The target is the toxin of a type 1 toxin-antitoxin system from Pseudomonadota, possibly a single domain of it. The site is a mostly helical surface, rich in hydrophobic side chains and edged with polar ones.

Target sequence: MATTHDIEARQVIHHAATQLADLDFMDQRTAQELSTMAEAVANLFMVVFYQAETGRATHGDFSEAMAAVRQTLKH

Starting binder, an 89-residue minibinder with four helices: STALKFIKEFYRLIKKKAKKNPKKAIKYMLKMAQLLAKIWFILTGGSLEEFEKEYGFDEDDFDFDDDDEEFEEFEKEVYKSLLKLKKQR

Co-folded model of the target and the binder:
């Protein structure tokens, strides 16, 4: 799946997520939870947009992205 | 890409919410995930009922006020863009 592994997109997603973890107005634990979930949601954006653009995303791609979101809830 | 544009705006909105109330930021991210999942099932012809059984969370846990108009507008833009992309396919 070329678009879900786009190096530029992954770098932007990771950079933005780490900026959430660096916010000094909240404790580190909360910042890490926000960063982890934001990255999971960003990956979900990528899967859903790829499906809309091409029809070539798989249910496995979607399930994996959603599992990442759900895992951050199990704190 | 189009996805990346929306991801950047999503992060900007979440940062603003997190500065005011980190718990609300988490709830808005969950709402966005639910919207994306609903769109996924629309795009793939799946059952929303099956989705809610397997991936759903309780909507009663959301306490949204009128001050999220910017996030609601963003959600509308995401939905519109995805349906437009499908039609152009």
């Amino acid at each position: 799946m070329a678009t879900t592994h786009d190096i530029e997109a992954r770098q932007v997603i990771h950079h933005a997520a780490t900026q959430l973890a660096d916010l000094d107005f909240m404790d580190q634990r909360t910042a890490q939870e926000l960063s982890t979930m934001a990255e999971a949601v960003a990956n979900l954006f990528m899967v859903v947009f790829y499906q809309a653009e091409t029809g070539r995303a798989t249910h496995g791609d979607f399930s994996e992205a959603m599992a990442a979101v759900r895992q951050t809830l199990k704190h | 890409s189009t996805a990346l544009k929306f991801i950047k705006e999503f992060y900007r909105l979440i940062k603003k919410k997190a500065k005011k109330n980190p718990k609300k930021a988490i709830k808005y991210m969950l709402k966005m995930a639910q919207l994306l999942a609903k769109i996924w099932f629309i795009l793939t012809g799946g059952s929303l009922e099956e989705f809610e059984k397997e991936y759903g969370f309780d909507e009663d846990d959301f306490d949204f006020d009128d001050d999220d108009e910017e996030f609601e507008e963003f959600e509308k833009e995401v939905y519109k863009s995805l349906l437009k992309l499908k039609k152009q396919r």

Every structure and binding outcome here is a computer prediction, with nothing measured. Substitutions are always in the binder, and each design is built on and compared with the reference, the best design so far.

Could you help me understand how F10Q, P22M, F41Y and V78R affect recognition of the target? Predicted recognition suffers badly. Binder F10, in helix 1, lies against target V41 and F45, and binder V78, in helix 4, also meets F45. Their polar replacements lose those contacts. In helix 2, Y41 leaves target F62, while M22 keeps the proline's contact with target T30. Stripping nonpolar cover from target F45 is a plausible cause, though the four changes cannot be separated.

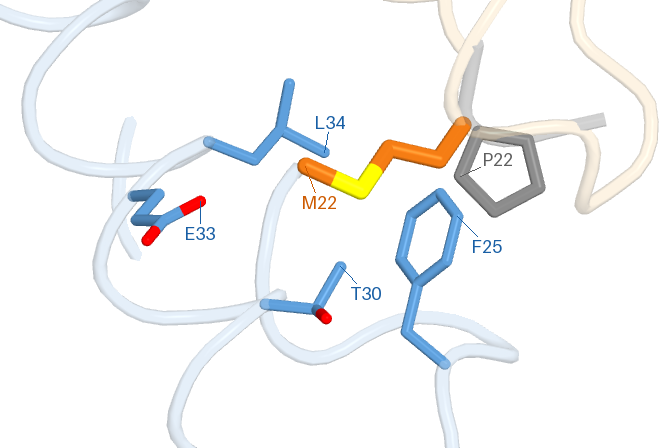
P22M near target F25, T30, E33 and L34, with the old side chain gray, the new one orange and target residues blue. Only one of the repeated predictions is pictured each time, with dashes for its possible hydrogen bonds; the text goes by what most predictions agree on, which may be fewer bonds.

How would you characterise the effect of L4A, K8R, G56A and F64E? Favourable: predicted binding improves. In helix 1, the smaller A4 keeps target A9 and trades V12 for E8, while R8 meets target V12 as the lysine did. Binder S1 gains hydrogen bonds to target D6 and E8, so a smaller residue may let the helix tip settle closer. Loop positions 56 and 64 make no lasting target contact before or after. No single substitution can be credited, and all four enter the reference.

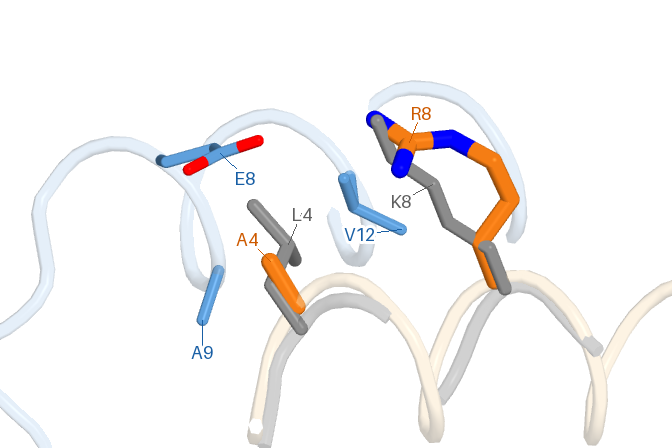
L4A and K8R beside target E8, A9 and V12.

Assuming a variant with I7G, A33Q, Y55Q and L85V were built, would it beat the reference? Probably not; it is predicted to fall short. Binder I7 fits among target I13, A42 and F45, whereas glycine, with no side chain and little liking for helices, only grazes target V12. Q55 in helix 3 gives up target F62, M66 and R70, and V85 keeps target E53 but loses F49 and A52. Q33 extends from target V69 to L44 and M66, which seems not to repay the lost hydrophobic contact.

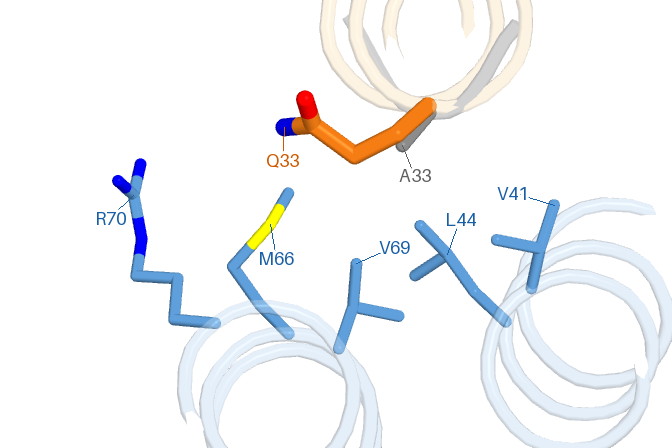
A33Q among target V41, L44, M66, V69 and R70.

I would appreciate your view: does F41Y alone make the binder stick better? No, predicted binding stays roughly where it was. Both rings rest against target F62, so the added hydroxyl appears tolerated. This suggests that the first design's large drop owes more to its other substitutions. The reference keeps F41.

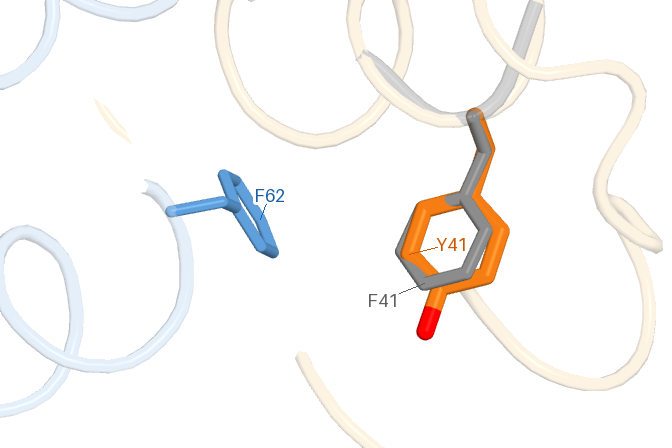
F41Y next to target F62.

Could you tell me how binding shifts, if at all, with Y11F, K24L and W40Y? It shifts upward in the prediction. Without the hydroxyl, binder F11 loses a hydrogen bond to the backbone of target E39 and contact with I13, but keeps A16, L20, A38 and A42 and adds A17. That alanine-rich patch plausibly suits a wholly nonpolar ring. In helix 2, Y40 retains target Q51 and F62 while shedding the tryptophan's contacts with V47, A57, T58 and H59. Position 24 stays off the target. A longer contact list is evidently no requirement for a predicted gain, and all three substitutions are carried forward.

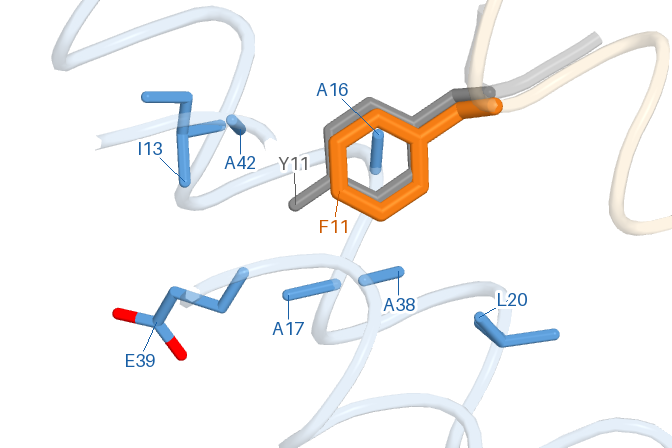
Y11F with target I13, A16, A17, L20, A38, E39 and A42.

So if I introduce A3N, I7V and K15D, does binding go down? Yes, it is predicted to drop. All three sit in helix 1. N3 still meets target F49, but the shorter V7 loses target A42 while keeping I13 and F45. Binder K15 lies along target L23, whereas D15 only brushes L20 and L23. Aspartate lacks lysine's long hydrocarbon stem, and each replacement is less favourable in a helix, so both fit and helix stability may suffer.

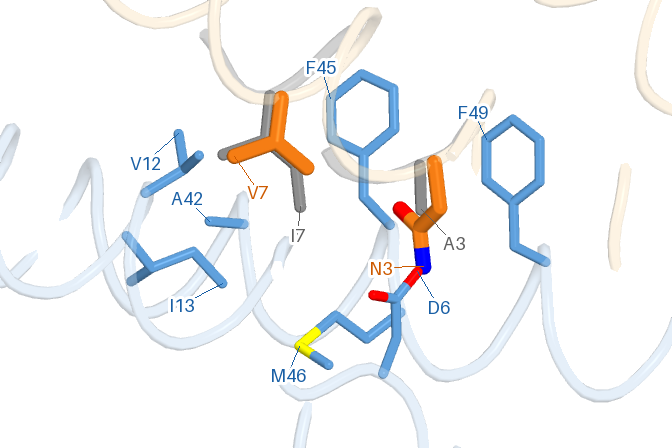
I7V and A3N with target D6, V12, I13, A42, F45, M46 and F49.

What does E54N do to recognition of the target? Predicted recognition looks essentially the same. This helix 3 residue hydrogen-bonds to target R70 through its backbone, which asparagine does equally well. The negative charge seems dispensable, but with no gain the reference retains E54.

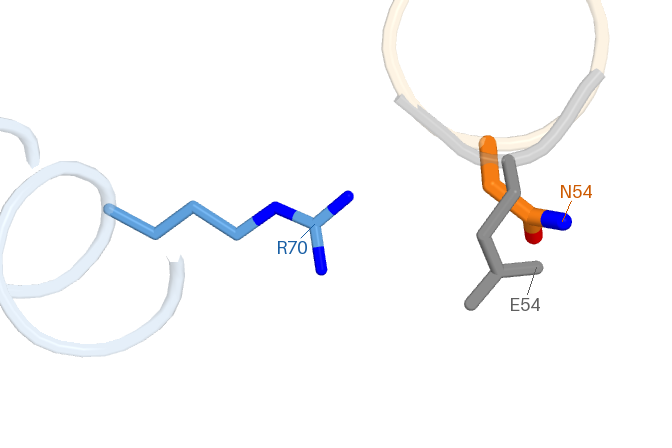
E54N beside target R70.

Characterise the effect of A4S, F6M, I26Y and S81M on binding. Neutral: predicted binding is unaltered. S4 adds a hydrogen bond to target E8, and Y26 in helix 2 adds one to target E33 while keeping L34 and M37. M6 holds target F49 but loses F45, and position 81 only skims target F49 either way. The new bonds may offset the lost contact, or may be worth little where water competes for them. None of these is kept.

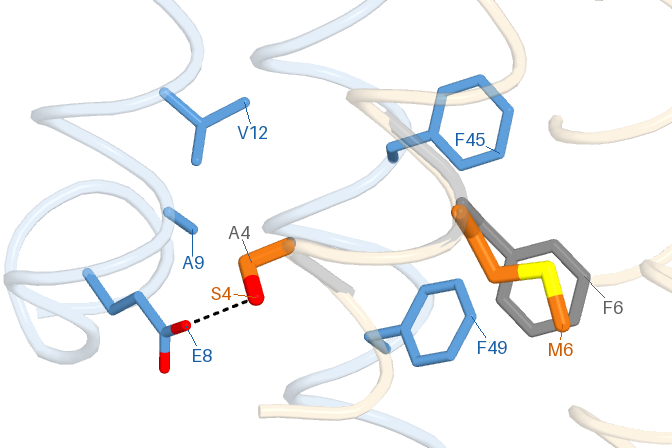
A4S and F6M near target E8, A9, V12, F45 and F49.

If F11I, I39L and Y55A were built in together, would the result beat the reference? Probably not; they are predicted to be even. I11 keeps only target A16 from the ring's broad patch, L39 loosens its hold on target V48, and A55 leaves target F62, M66 and R70. Elsewhere, binder R8 gains a salt bridge to target E8, and binder K15 a hydrogen bond to target Q19. These may compensate, though the contacts do not fully explain the tie. The reference stands, and neither ring looks indispensable.

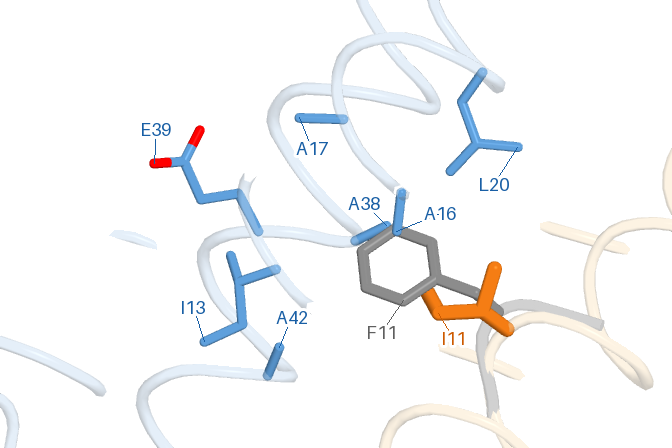
F11I with target I13, A16, A17, L20, A38, E39 and A42.

In your view, do F6Y, F11Y, K15D and L30I make the binder stick better? No, they make predicted binding worse. Y6 keeps target F45 and F49, Y11 recovers its bond to the backbone of target E39, and I30 adds target M37 to L73. D15 again loses the firm contact with target L23. Suspicion falls on K15D, now present in two weaker designs, and on F11Y, which undoes part of an earlier gain, but neither is isolated.

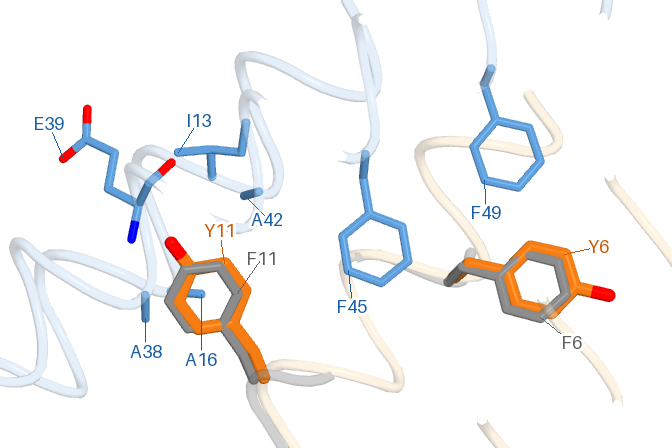
F11Y and F6Y with target I13, A16, A38, E39, A42, F45 and F49.

Would you tell me which way binding shifts, if at all, with Q34N? The predicted shift is upward. Neither amide at this helix 2 position keeps a contact with the target. Around it, binder A37 gains target M66, and binder Y55 hydrogen-bonds to target H59 and takes over from binder E54 the backbone bond to target R70. Binder L36 loses target V48. A subtle reseating of helices 2 and 3 may be responsible, though the contacts give no direct explanation. N34 joins the reference.

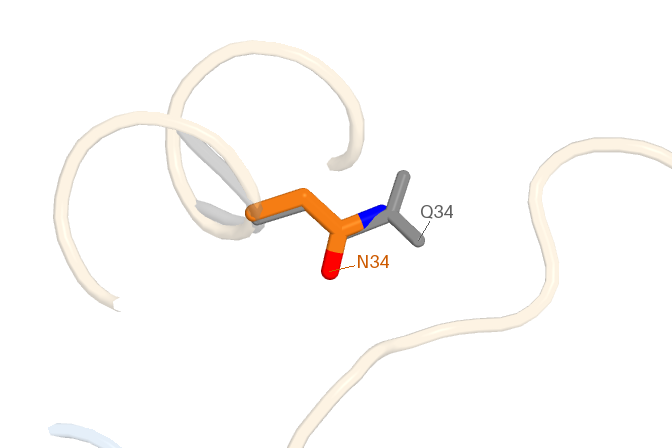
Q34N, with no target residue close enough to be drawn.

So with S1T, A3I and E54L, does binding go down? Yes, the prediction has it dropping. Binder S1 hydrogen-bonds to target D6 and E8, while T1 merely rests against target H5. The bulkier I3 adds target M46 to F49, but binder T2, F6 and I7 lose target F49, F45 and A42 respectively. Position 54 stays marginal to target R70. Extra bulk may be nudging the start of helix 1 out of place.

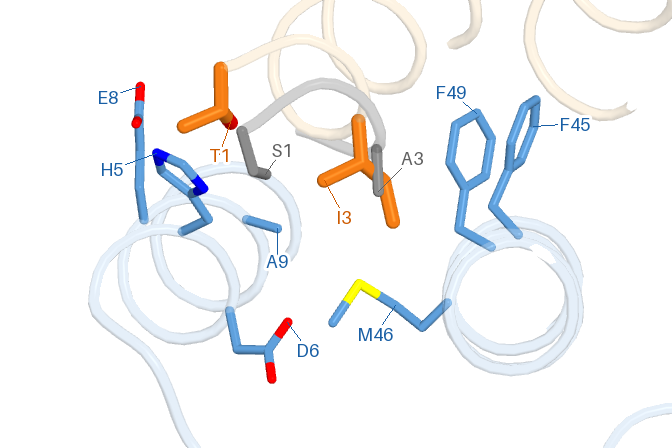
A3I and S1T near target H5, D6, E8, A9, F45, M46 and F49.

I wonder how F6L affects recognition of the target. It looks essentially the same in the prediction. Like methionine earlier, L6 keeps target F49 and loses F45, while neighbouring binder I7 trades target A42 for M46. A sizeable hydrophobic side chain seems sufficient here, aromatic or not. F6 remains in the reference.

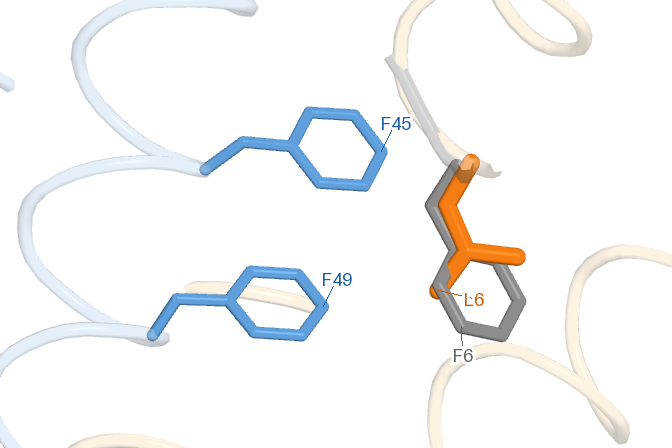
F6L beside target F45 and F49.

How would you describe the effect of F57E on binding? Unfavourable: predicted binding suffers. From its loop, binder F57 lies against target M66, V69, R70 and L73. Glutamate holds none of them, even the oppositely charged R70. Binder Y55 also loses target F62 and its bonds to H59 and R70. Since this substitution comes alone, it is good evidence that the ring anchors this stretch on a largely nonpolar patch.

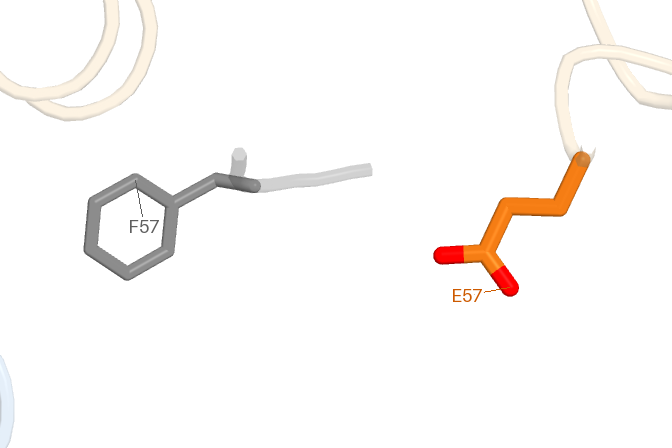
F57E, with the old binder overlaid on the new pose and no target residue near enough to be drawn.

Assuming L30A, L36Q and E50Q were made, would that design beat the reference? Probably not; it is expected to fall short. In helix 2, A30 loses target M37 and only just reaches L73. Q36 keeps target L44 and F45 and adds V48, but sets a polar amide among nonpolar groups that cannot replace its bonds to water. Position 50 loses only a faint contact with target H59. The two lost leucines are the likelier causes.

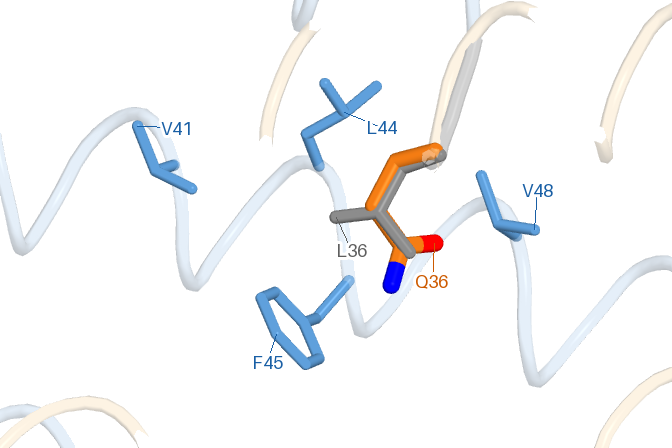
L36Q among target V41, L44, F45 and V48.

May I have your view on whether A4K, F10Y, F57Y and R89A make the binder stick better? No, they make predicted binding much worse. K4 gains a salt bridge to target E8 and contact with V12, but binder S1 loses its bond to E8. Y10 keeps target A38, V41 and F45 and bonds to the A38 backbone, yet burying a hydroxyl there may be costly. Y57 retains only target L73. At the binder's tail, A89 gives up target E53, T54 and a bond to the Q51 backbone. The new polar contacts apparently cannot cover the combined damage.

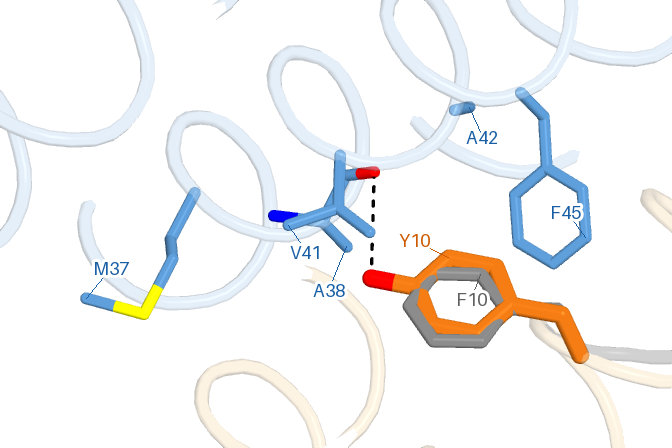
F10Y with target M37, A38, V41, A42 and F45.

Is it possible to say how binding shifts with R8Y, F11Y, M29F and Y40M? It shifts sharply downward in the prediction. Y8 adds target A16 to V12, F29 adds target V41 to L34, M37 and A38, and M40 adds target V48 to Q51 and F62. Y11, however, loses target A17, L20 and A42 and bonds to the A38 backbone, while binder F10 loses A38 and binder L30 loses target M37. Larger rings may crowd the area, although the contacts hardly explain so large a fall.

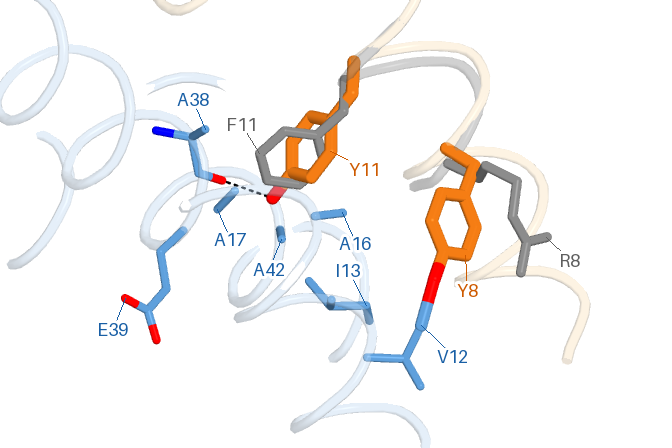
F11Y and R8Y with target V12, I13, A16, A17, A38, E39 and A42.

And if I introduce I26V, L43N, T44H and L85H, does binding go down? Yes, it is predicted to drop steeply. V26 loses target L34, N43 leaves target Q51 and A52, and H85 loses target F49. H44 hydrogen-bonds to target Q51, but binder R89 loses its bond to that residue's backbone. Making both leucines polar probably weakens the seal where helices 2 and 4 meet the target, though the blame cannot be divided.

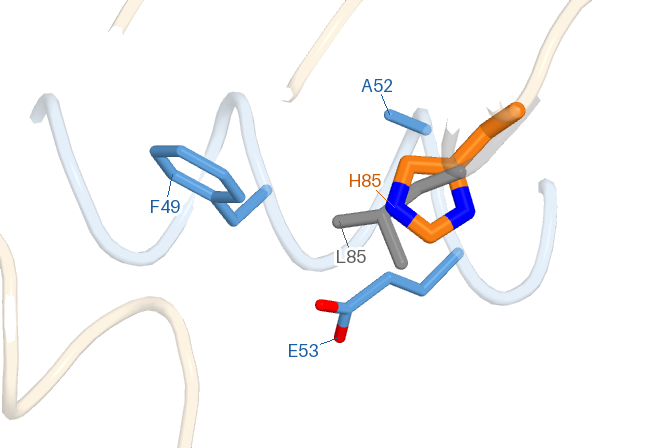
L85H beside target F49, A52 and E53.

The best design overall is the reference reached with Q34N, which also carries L4A, K8R, G56A, F64E, Y11F, K24L and W40Y. It is predicted to bind far better than the starting binder, with a confidently modelled interface.

Final sequence: STAAKFIREFFRLIKKKAKKNPKLAIKYMLKMANLLAKIYFILTGGSLEEFEKEYAFDEDDFDEDDDDEEFEEFEKEVYKSLLKLKKQR

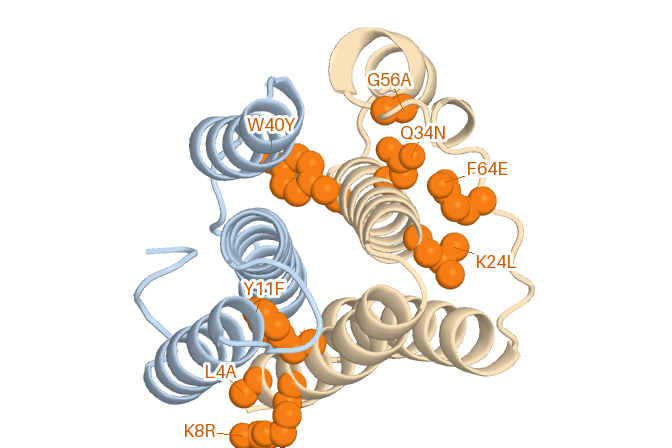
The whole final complex, with the target pale blue, the binder pale orange and side chains that differ from the start as orange spheres.

The predictions favor a binder that keeps the target's hydrophobic surface under nonpolar cover. Binder I7, F10, L36 and V78 surround target F45, binder I26, M29 and L30 cover target M37, and binder L43 and L85 flank target A52. The best isolated evidence is for binder F57, whose ring spans target M66, V69, R70 and L73. Most other preferences are inferred from grouped substitutions: a nonpolar residue at binder 11, phenylalanine at 10, tyrosine at 40, small residues at 3 and 4, serine at 1, and the long side chains of K15 and R89. Asparagine at binder 34 helps, apparently indirectly. There is latitude for other hydrophobic residues at binder 6, tyrosine at 41 and asparagine at 54.

The predictions argue against putting polar or charged groups into the hydrophobic contacts, shortening binder I7 or L30, and placing aspartate at binder 15. An added hydrogen bond or salt bridge is, by itself, a poor reason to expect tighter binding to this target.